The starting design is a 64-residue minibinder that lies across the ParE-like toxin domain of a protein from a type II bacterial toxin-antitoxin system, holding on with both ends and a central strand.

Target sequence: MPYKQLAYSKYNSTKKKLPGALRVELGHQEDVVAENPMQGEAKKGDLQGIWVRKFRFLQEEYLLAYEIDKQQKAVIFLAIGGHENFYRELKRYLKS

Starting binder: MKRRYIVVDSEAEAEDYVRRFRRRKPGHAMYYYLAENEDGTISPTRWRVYKYDDEDRKVYPADR

Structure prediction before any mutation:
């Protein structure tokens, strides 16, 4: 059984504003994460507890950040964006 | 969206914290796993419990 898919409200808002084709591809990538959350890259240091899946869409690299709740068998989607400045913006968000 | 956690010395303590907090804050993110040591290795005994009690930490089903 895949993990349940949860999200913070800001992630859902960001997702709604994406171009339609990217939103469709993101849905596929979310499903891939839910099938096996441990395939992503577990981050360390300031981002410990956060996982990132990288994927390409129309020759651009995107990063999908999420958290894993193993006890509830859920992934919690946290952020989606292009590679440029992704980690800087994520760290800023997590401190605000 | 500050990240908050505590460290406890057993999984049973971590489960108890999560159970008590979920009664007070249903729908908020909370989970635990073994803590990372300063050298990047995983502790065999210490558990980090992430708890998020601010309103911007509520979780919802992911939109389709």
């Amino acid at each position: 059984m895949p993990y349940k898919q949860l999200a913070y409200s800001k992630y859902n808002s960001t997702k709604k504003k994406l171009p339609g084709a990217l939103r469709v591809e993101l849905g596929h990538q979310e499903d891939v994460v839910a099938e096996n959350p441990m395939q992503g890259e577990a981050k360390k240091g300031d981002l410990q507890g956060i996982w990132v899946r990288k994927f390409r869409f129309l020759q651009e690299e995107y990063l999908l950040a999420y958290e894993i709740d193993k006890q509830q068998k859920a992934v919690i989607f946290l952020a989606i964006g292009g590679h440029e400045n992704f980690y800087r913006e994520l760290k800023r968000y997590l401190k605000s | 969206m500050k990240r908050r956690y505590i460290v406890v010395d057993s999984e049973a303590e971590a489960e108890d914290y999560v159970r008590r907090f979920r009664r007070r804050k249903p729908g908020h993110a909370m989970y635990y796993y073994l803590a990372e040591n300063e050298d990047g290795t995983i502790s065999p005994t210490r558990w980090r419990v992430y708890k998020y009690d601010d309103e911007d930490r509520k979780v919802y089903p992911a939109d389709r």

The binder's Met1 nestles among target Tyr8, Leu78, Tyr93 and Leu94, while its central strand meets target Glu67, Asp69 and Gln71. Near its other end, binder Tyr60 and Ala62 pair backbone to backbone with target Ala7 and Gln5.

All structures and binding outcomes here are computed predictions, not measurements. Each variant is built on and compared with the reference, the best design so far, and substitutions are always in the binder.

Is binding lost with lysine 2 to glutamate and alanine 29 to valine? Both sit in loops, Lys2 grazing target Leu94 and Ser96, and Ala29 resting on target Tyr8.

Prediction: Yes, binding declines sharply, and no reliable pose emerges. Branched valine may crowd Tyr8, though the charge reversal could also contribute.

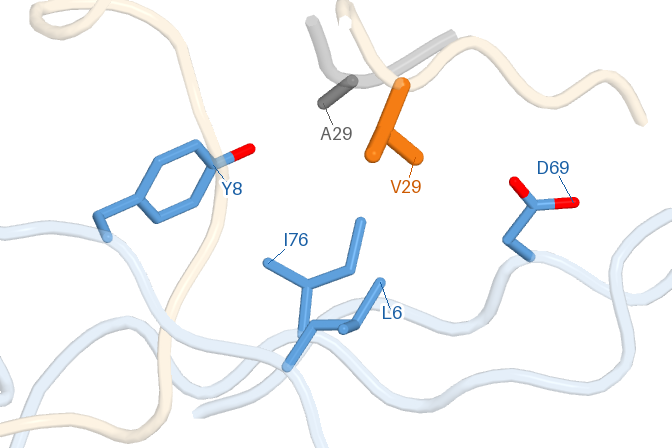
Alanine 29 (gray, old) to valine (orange, new), overlaid on the reference pose near target Leu6, Tyr8 and Ile76 (blue). Dashes in these pictures mark polar contacts in a single prediction; the text follows the consensus of the predictions, so the two can differ.

How do arginine 22 to lysine, glutamate 36 to alanine and aspartate 63 to glutamate change binding? Helical Arg22 forms a salt bridge with target Asp69. In the loops, Glu36 touches target Gln48, and Asp63 engages target Asn12, Lys15 and Lys16.

Prediction: They erode it, leaving the pose uncertain. Positions 22 and 63 keep their charges, so altered salt-bridge geometry or the trimmed Glu36 may be responsible.

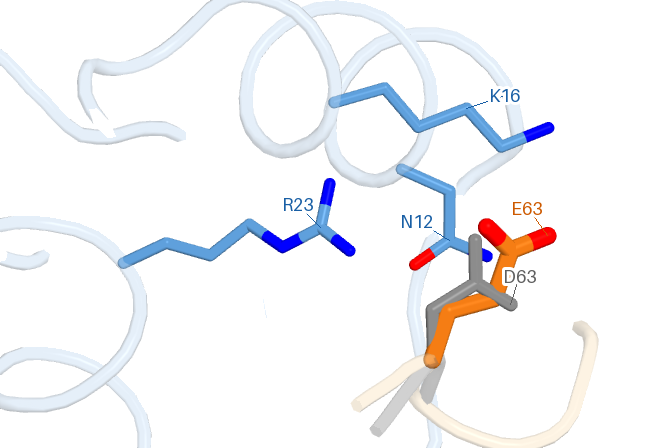
Aspartate 63 to glutamate, with target Asn12, Lys16 and Arg23.

Should we worry that tyrosine 50 to glutamine and arginine 57 to glycine might wreck binding? Strand residue Tyr50 only brushes target Gln48, as loop residue Arg57 does target Tyr8.

Prediction: No, they should greatly enhance it, and this becomes the reference. Neither new residue adds contacts, but binder Arg3 gains a salt bridge to target Glu67 and binder Met1 a backbone hydrogen bond to target Tyr93, while some other hydrogen bonds disappear. Glycine may let the loop settle differently, though the substitutions are not tested apart.

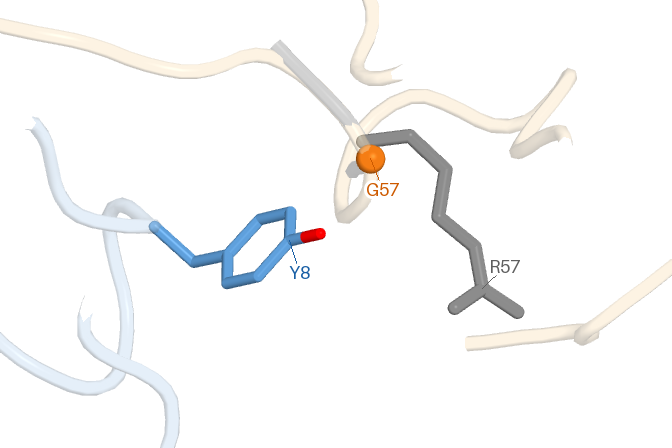
Arginine 57 to glycine, beside target Tyr8.

Should alanine 29 to tyrosine and tyrosine 60 to tryptophan go into affinity maturation? Ala29 lies against target Tyr8, and loop residue Tyr60 pairs with target Ala7 and leans on Ser9.

Prediction: No, they seem to undermine binding severely. The binder finds no convincing placement, perhaps because one or both larger rings lack room.

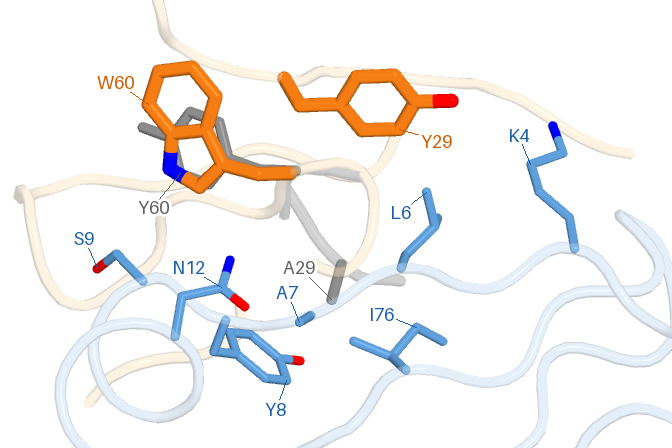
Tyrosine 60 to tryptophan and alanine 29 to tyrosine, around target Ala7, Tyr8 and Ser9.

Do arginine 22 to asparagine and tyrosine 32 to serine improve or worsen binding? Arg22 pairs with target Asp69, while Tyr32, on the central strand, contacts target Gln71 through packing and a backbone hydrogen bond.

Prediction: They worsen it. Asn22 merely skims target Gln72, and Ser32 has no lasting contact. New contacts elsewhere apparently cannot make up for the lost salt bridge and packing.

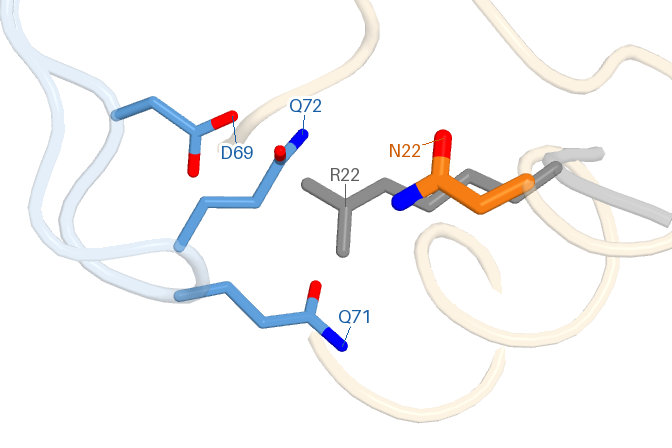
Arginine 22 to asparagine, with target Asp69, Gln71 and Gln72.

Could you tell me whether alanine 29 to threonine and valine 59 to glycine improve affinity? Both original residues touch target Tyr8, and loop residue Val59 also covers target Leu6 and Ile76.

Prediction: No, affinity drops steeply, with no dependable pose. Glycine probably uncovers a hydrophobic patch, and threonine may fit poorly where alanine sits.

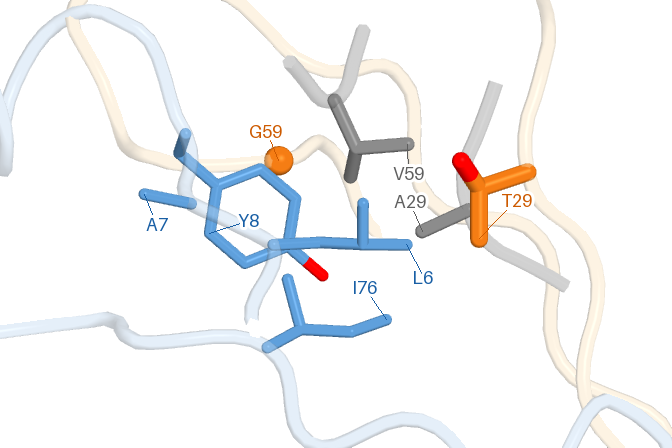
Valine 59 to glycine and alanine 29 to threonine, overlaid on the reference pose near target Leu6, Tyr8 and Ile76.

Is binding lost with methionine 1 to leucine and glycine 40 to glutamine? Met1 occupies its hydrophobic niche, and the loop backbone at Gly40 hydrogen-bonds to target Lys44.

Prediction: Yes, binding declines. Leu1 keeps target Tyr8, Tyr93 and Leu94 but misses Leu78. Gln40 makes no stable contact, and binder Glu36 loses contacts with target Lys44, Gly45 and Gln48, so the cost may lie in that loop.

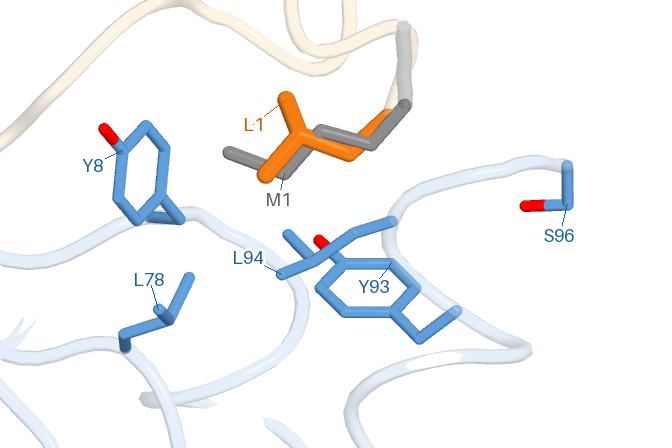
Methionine 1 to leucine, among target Tyr8, Leu78, Tyr93 and Leu94.

What do methionine 1 to valine, glutamate 36 to glutamine and lysine 58 to tyrosine do to binding? Met1 fills the same niche, Glu36 holds target Lys44, Gly45 and Gln48, and loop residue Lys58 skims target Ala7 through Ser9.

Prediction: They erode it. Gln36 and Tyr58 keep their predecessors' contacts, but Val1 loses packing against target Tyr8, Leu78 and Leu94, suggesting that valine is too short.

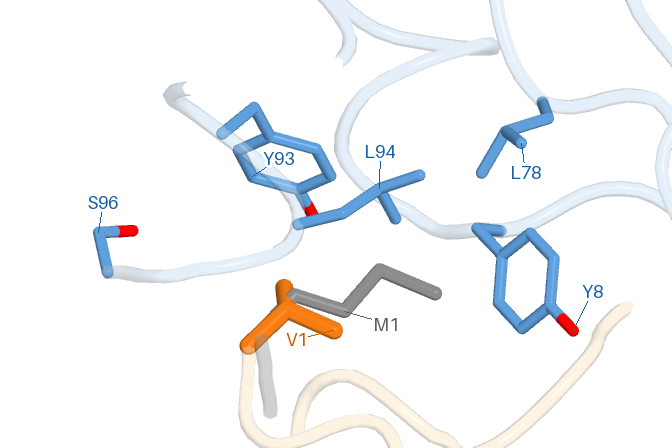
Methionine 1 to valine, among target Tyr8, Leu78, Tyr93 and Leu94.

Is there reason to fear tyrosine 32 to glutamine and aspartate 56 to tyrosine? Tyr32 rests on target Gln71, while loop residue Asp56 lightly touches target Tyr8 and Tyr93.

Prediction: Yes, binding is expected to worsen greatly. Without a trustworthy pose the cause is unclear, though lost packing at 32 and added bulk at 56 are both plausible.

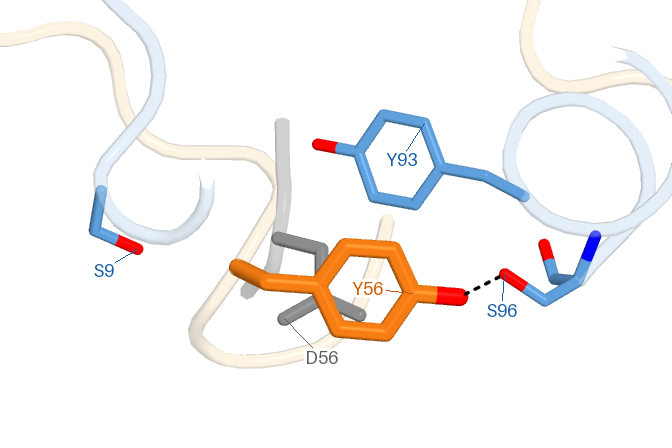
Aspartate 56 to tyrosine, with target Ser9, Tyr93 and Ser96.

Do alanine 29 to isoleucine and aspartate 56 to threonine belong in affinity maturation? Ala29 sits against target Tyr8, which Asp56 only grazes.

Prediction: No, they seem to undermine binding badly. The binder adopts a different pose, with Ile29 against target Asp46, Leu47 and Leu94, and Thr56 out of steady contact. This again suggests little room beside Tyr8.

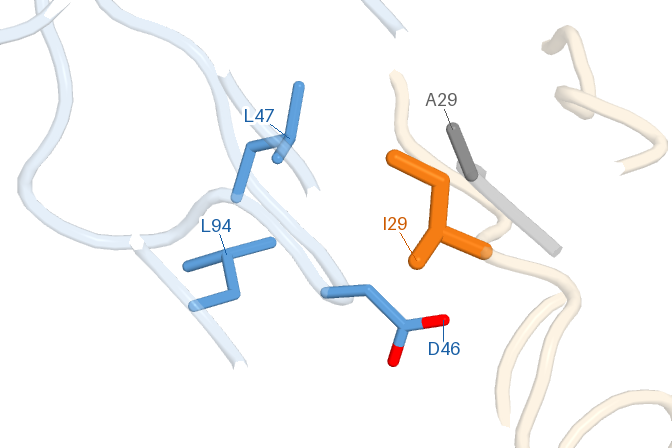
Alanine 29 to isoleucine near target Asp46, Leu47 and Leu94, with the old binder overlaid on the new pose.

Is binding better or worse with aspartate 63 to histidine and arginine 64 to asparagine? In the reference tail, Asp63's backbone hydrogen-bonds to target Asn12 and Lys15, and Arg64 brushes target Gln5 and Lys15.

Prediction: Neither; the pair looks neutral, and the reference stays. His63 makes only glancing contacts and Asn64 none that persist, so the tail's tip probably contributes little.

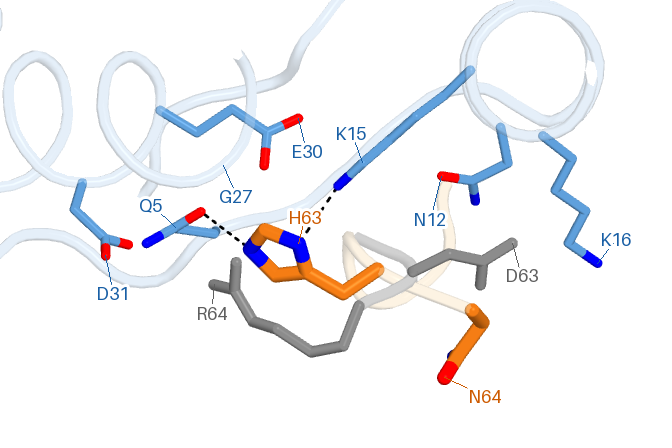
Aspartate 63 to histidine and arginine 64 to asparagine, near target Gln5, Asn12, Lys15 and Glu30.

Would tyrosine 32 to methionine and arginine 64 to methionine improve affinity? Tyr32 packs against and hydrogen-bonds to target Gln71, while Arg64 hardly reaches the target.

Prediction: Yes, affinity improves, and both substitutions carry forward. Met32 keeps the packing without the hydrogen bond, and Met64 just grazes target Asn12 and Lys16. Binder Arg3 even loses its salt bridge, so the contacts do not explain the gain.

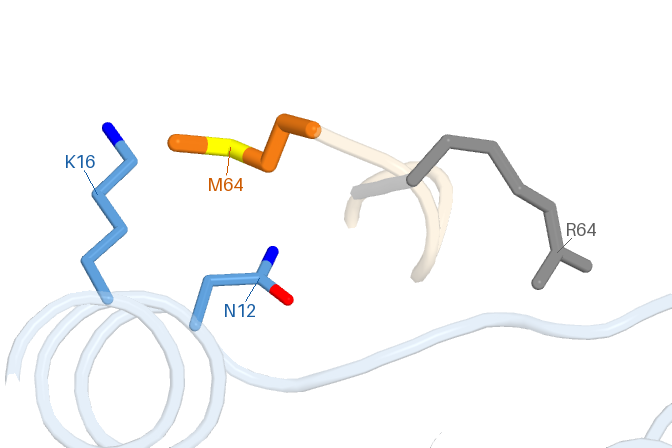
Arginine 64 to methionine near target Asn12 and Lys16, with the old binder overlaid on the new pose.

Is binding lost with glutamate 15 to phenylalanine, glutamate 36 to aspartate and alanine 62 to leucine? Helical Glu15 skims target Gln71, and Glu36 holds the target loop around Gly45. Loop residue Ala62 tucks against target Gln5, Leu6 and Phe77.

Prediction: Yes, binding falls sharply, and the pose is unresolved. Leucine may pry apart the backbone pairing with Gln5, although either accompanying substitution could share the blame.

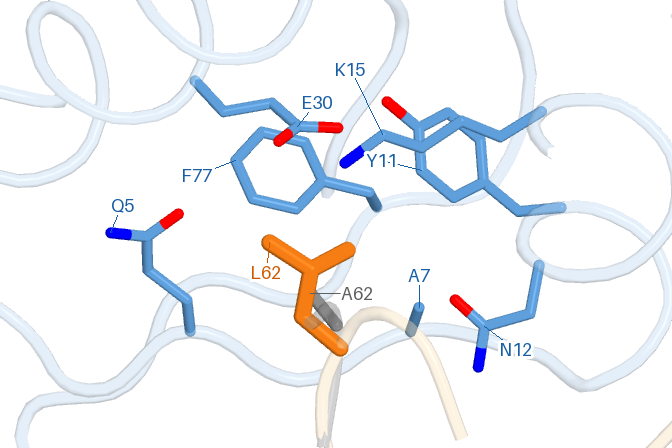
Alanine 62 to leucine, near target Gln5, Lys15 and Phe77.

How does binding respond to methionine 1 to leucine, methionine 30 to alanine and tyrosine 31 to leucine? Met1 sits in its niche by target Tyr93. On the central strand, Met30 brushes target Asp69, while Tyr31 lies on target Glu67 and Asp69, hydrogen-bonding to the former.

Prediction: Binding gets a boost, making this the reference. Leu31 gives up the hydrogen bond but adds packing against target Ile68, Ala30 stays peripheral, and Leu1 again misses target Leu78. Since Leu1 also appears in an earlier, weaker variant, the strand substitutions are the likelier source of the gain.

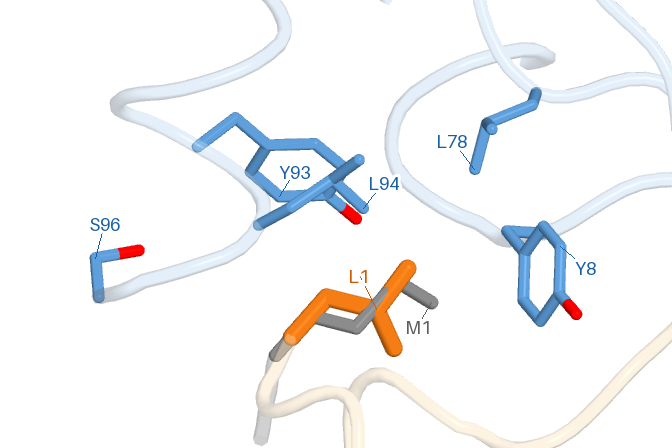
Methionine 1 to leucine, with target Tyr8, Leu78, Tyr93, Leu94 and Ser96.

Should we be uneasy about leucine 31 to lysine and glutamate 36 to serine? Leu31 spans target Glu67 through Asp69, and Glu36 hydrogen-bonds to target Gly45 and Gln48.

Prediction: Yes, binding should be far weaker. Lys31 gains a salt bridge to target Glu67 and a hydrogen bond to target Tyr8 but leaves Ile68. Ser36 bonds to Gln48 without reaching Gly45, and the binder's N-terminus sheds contacts. The new charge pair apparently cannot repay these losses.

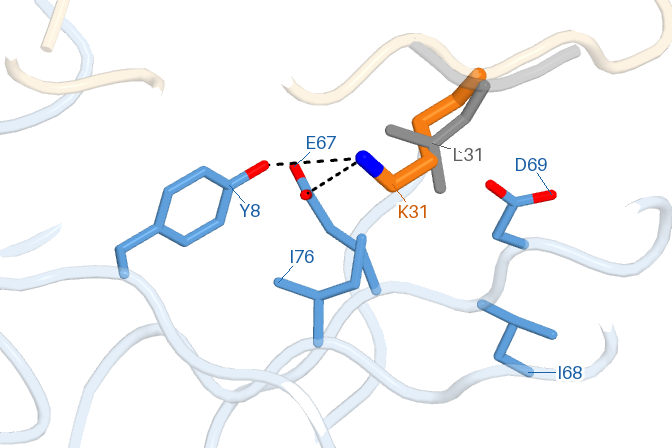
Leucine 31 to lysine, with target Tyr8, Glu67, Ile68 and Asp69.

Are arginine 3 to glutamate and leucine 31 to tyrosine worth taking into affinity maturation? Loop residue Arg3 hydrogen-bonds to the backbone of target Asp46 and Gln48 and pairs with target Glu67, which Leu31 also touches.

Prediction: No, they seem to undermine binding severely, leaving no credible pose. Earlier references tolerate Tyr31, so suspicion falls on Glu3, which cannot donate arginine's hydrogen bonds and probably repels Glu67.

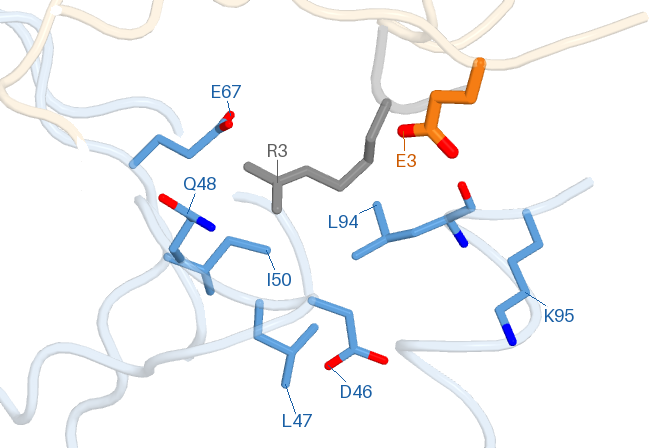
Arginine 3 to glutamate, overlaid on the reference pose near target Asp46, Gln48 and Glu67.

May I ask whether leucine 1 to methionine and arginine 22 to lysine improve affinity? Leu1 touches target Tyr8, Tyr93 and Leu94, while Arg22 links target Asp69 and Gln72.

Prediction: No, affinity drops steeply, and the binder cannot be placed with confidence. Met1 serves earlier references well, making lysine the likelier cause, perhaps because it lacks arginine's broad hydrogen-bonding head.

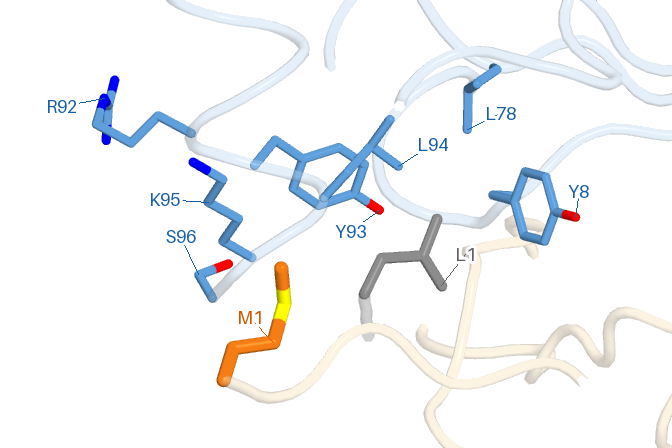
Leucine 1 to methionine, overlaid on the reference pose near target Tyr8, Leu78, Tyr93 and Leu94.

The best design overall carries Leu1, Ala30, Leu31, Met32, Gln50, Gly57 and Met64. It has a confidently modeled interface and is predicted to bind far better than the start.

Final binder: LKRRYIVVDSEAEAEDYVRRFRRRKPGHAALMYLAENEDGTISPTRWRVQKYDDEDGKVYPADM

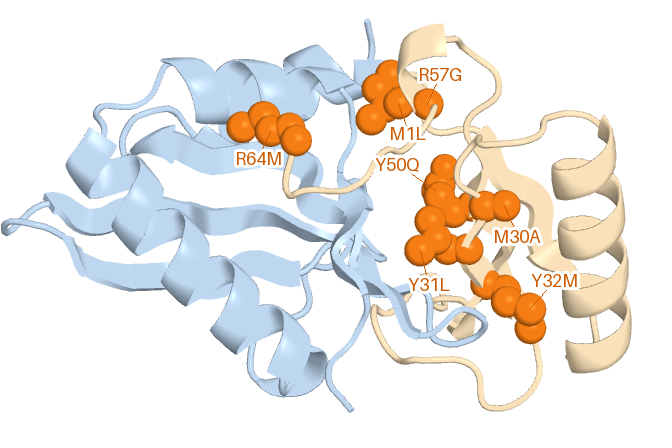
The final complex, with the target pale blue, the binder pale orange and side chains that differ from the start as orange spheres.

For this target, the predictions favor hydrophobic cover around its Tyr8: leucine or methionine at binder position 1, valine at 59 and a small alanine at 29. They also favor backbone pairing from binder Tyr60 and Ala62 to target Ala7 and Gln5, and the combination of Gln50 and Gly57 at the binder's margins.

On the central strand, they prefer nonpolar Leu31 and Met32 along the target's Glu67 to Gln71 stretch. The favored polar anchors are binder Arg3 and Arg22, facing target Glu67 and Asp69, and a side chain at 36 long enough to hydrogen-bond to target Gly45, as glutamate does.

Because the substitutions come in groups, each single-position lesson is an inference. Still, the predictions argue against enlarging binder positions 29, 60 or 62, shrinking 1, 36 or 59, putting lysine at 31, or replacing either anchoring arginine, even when the charge is preserved.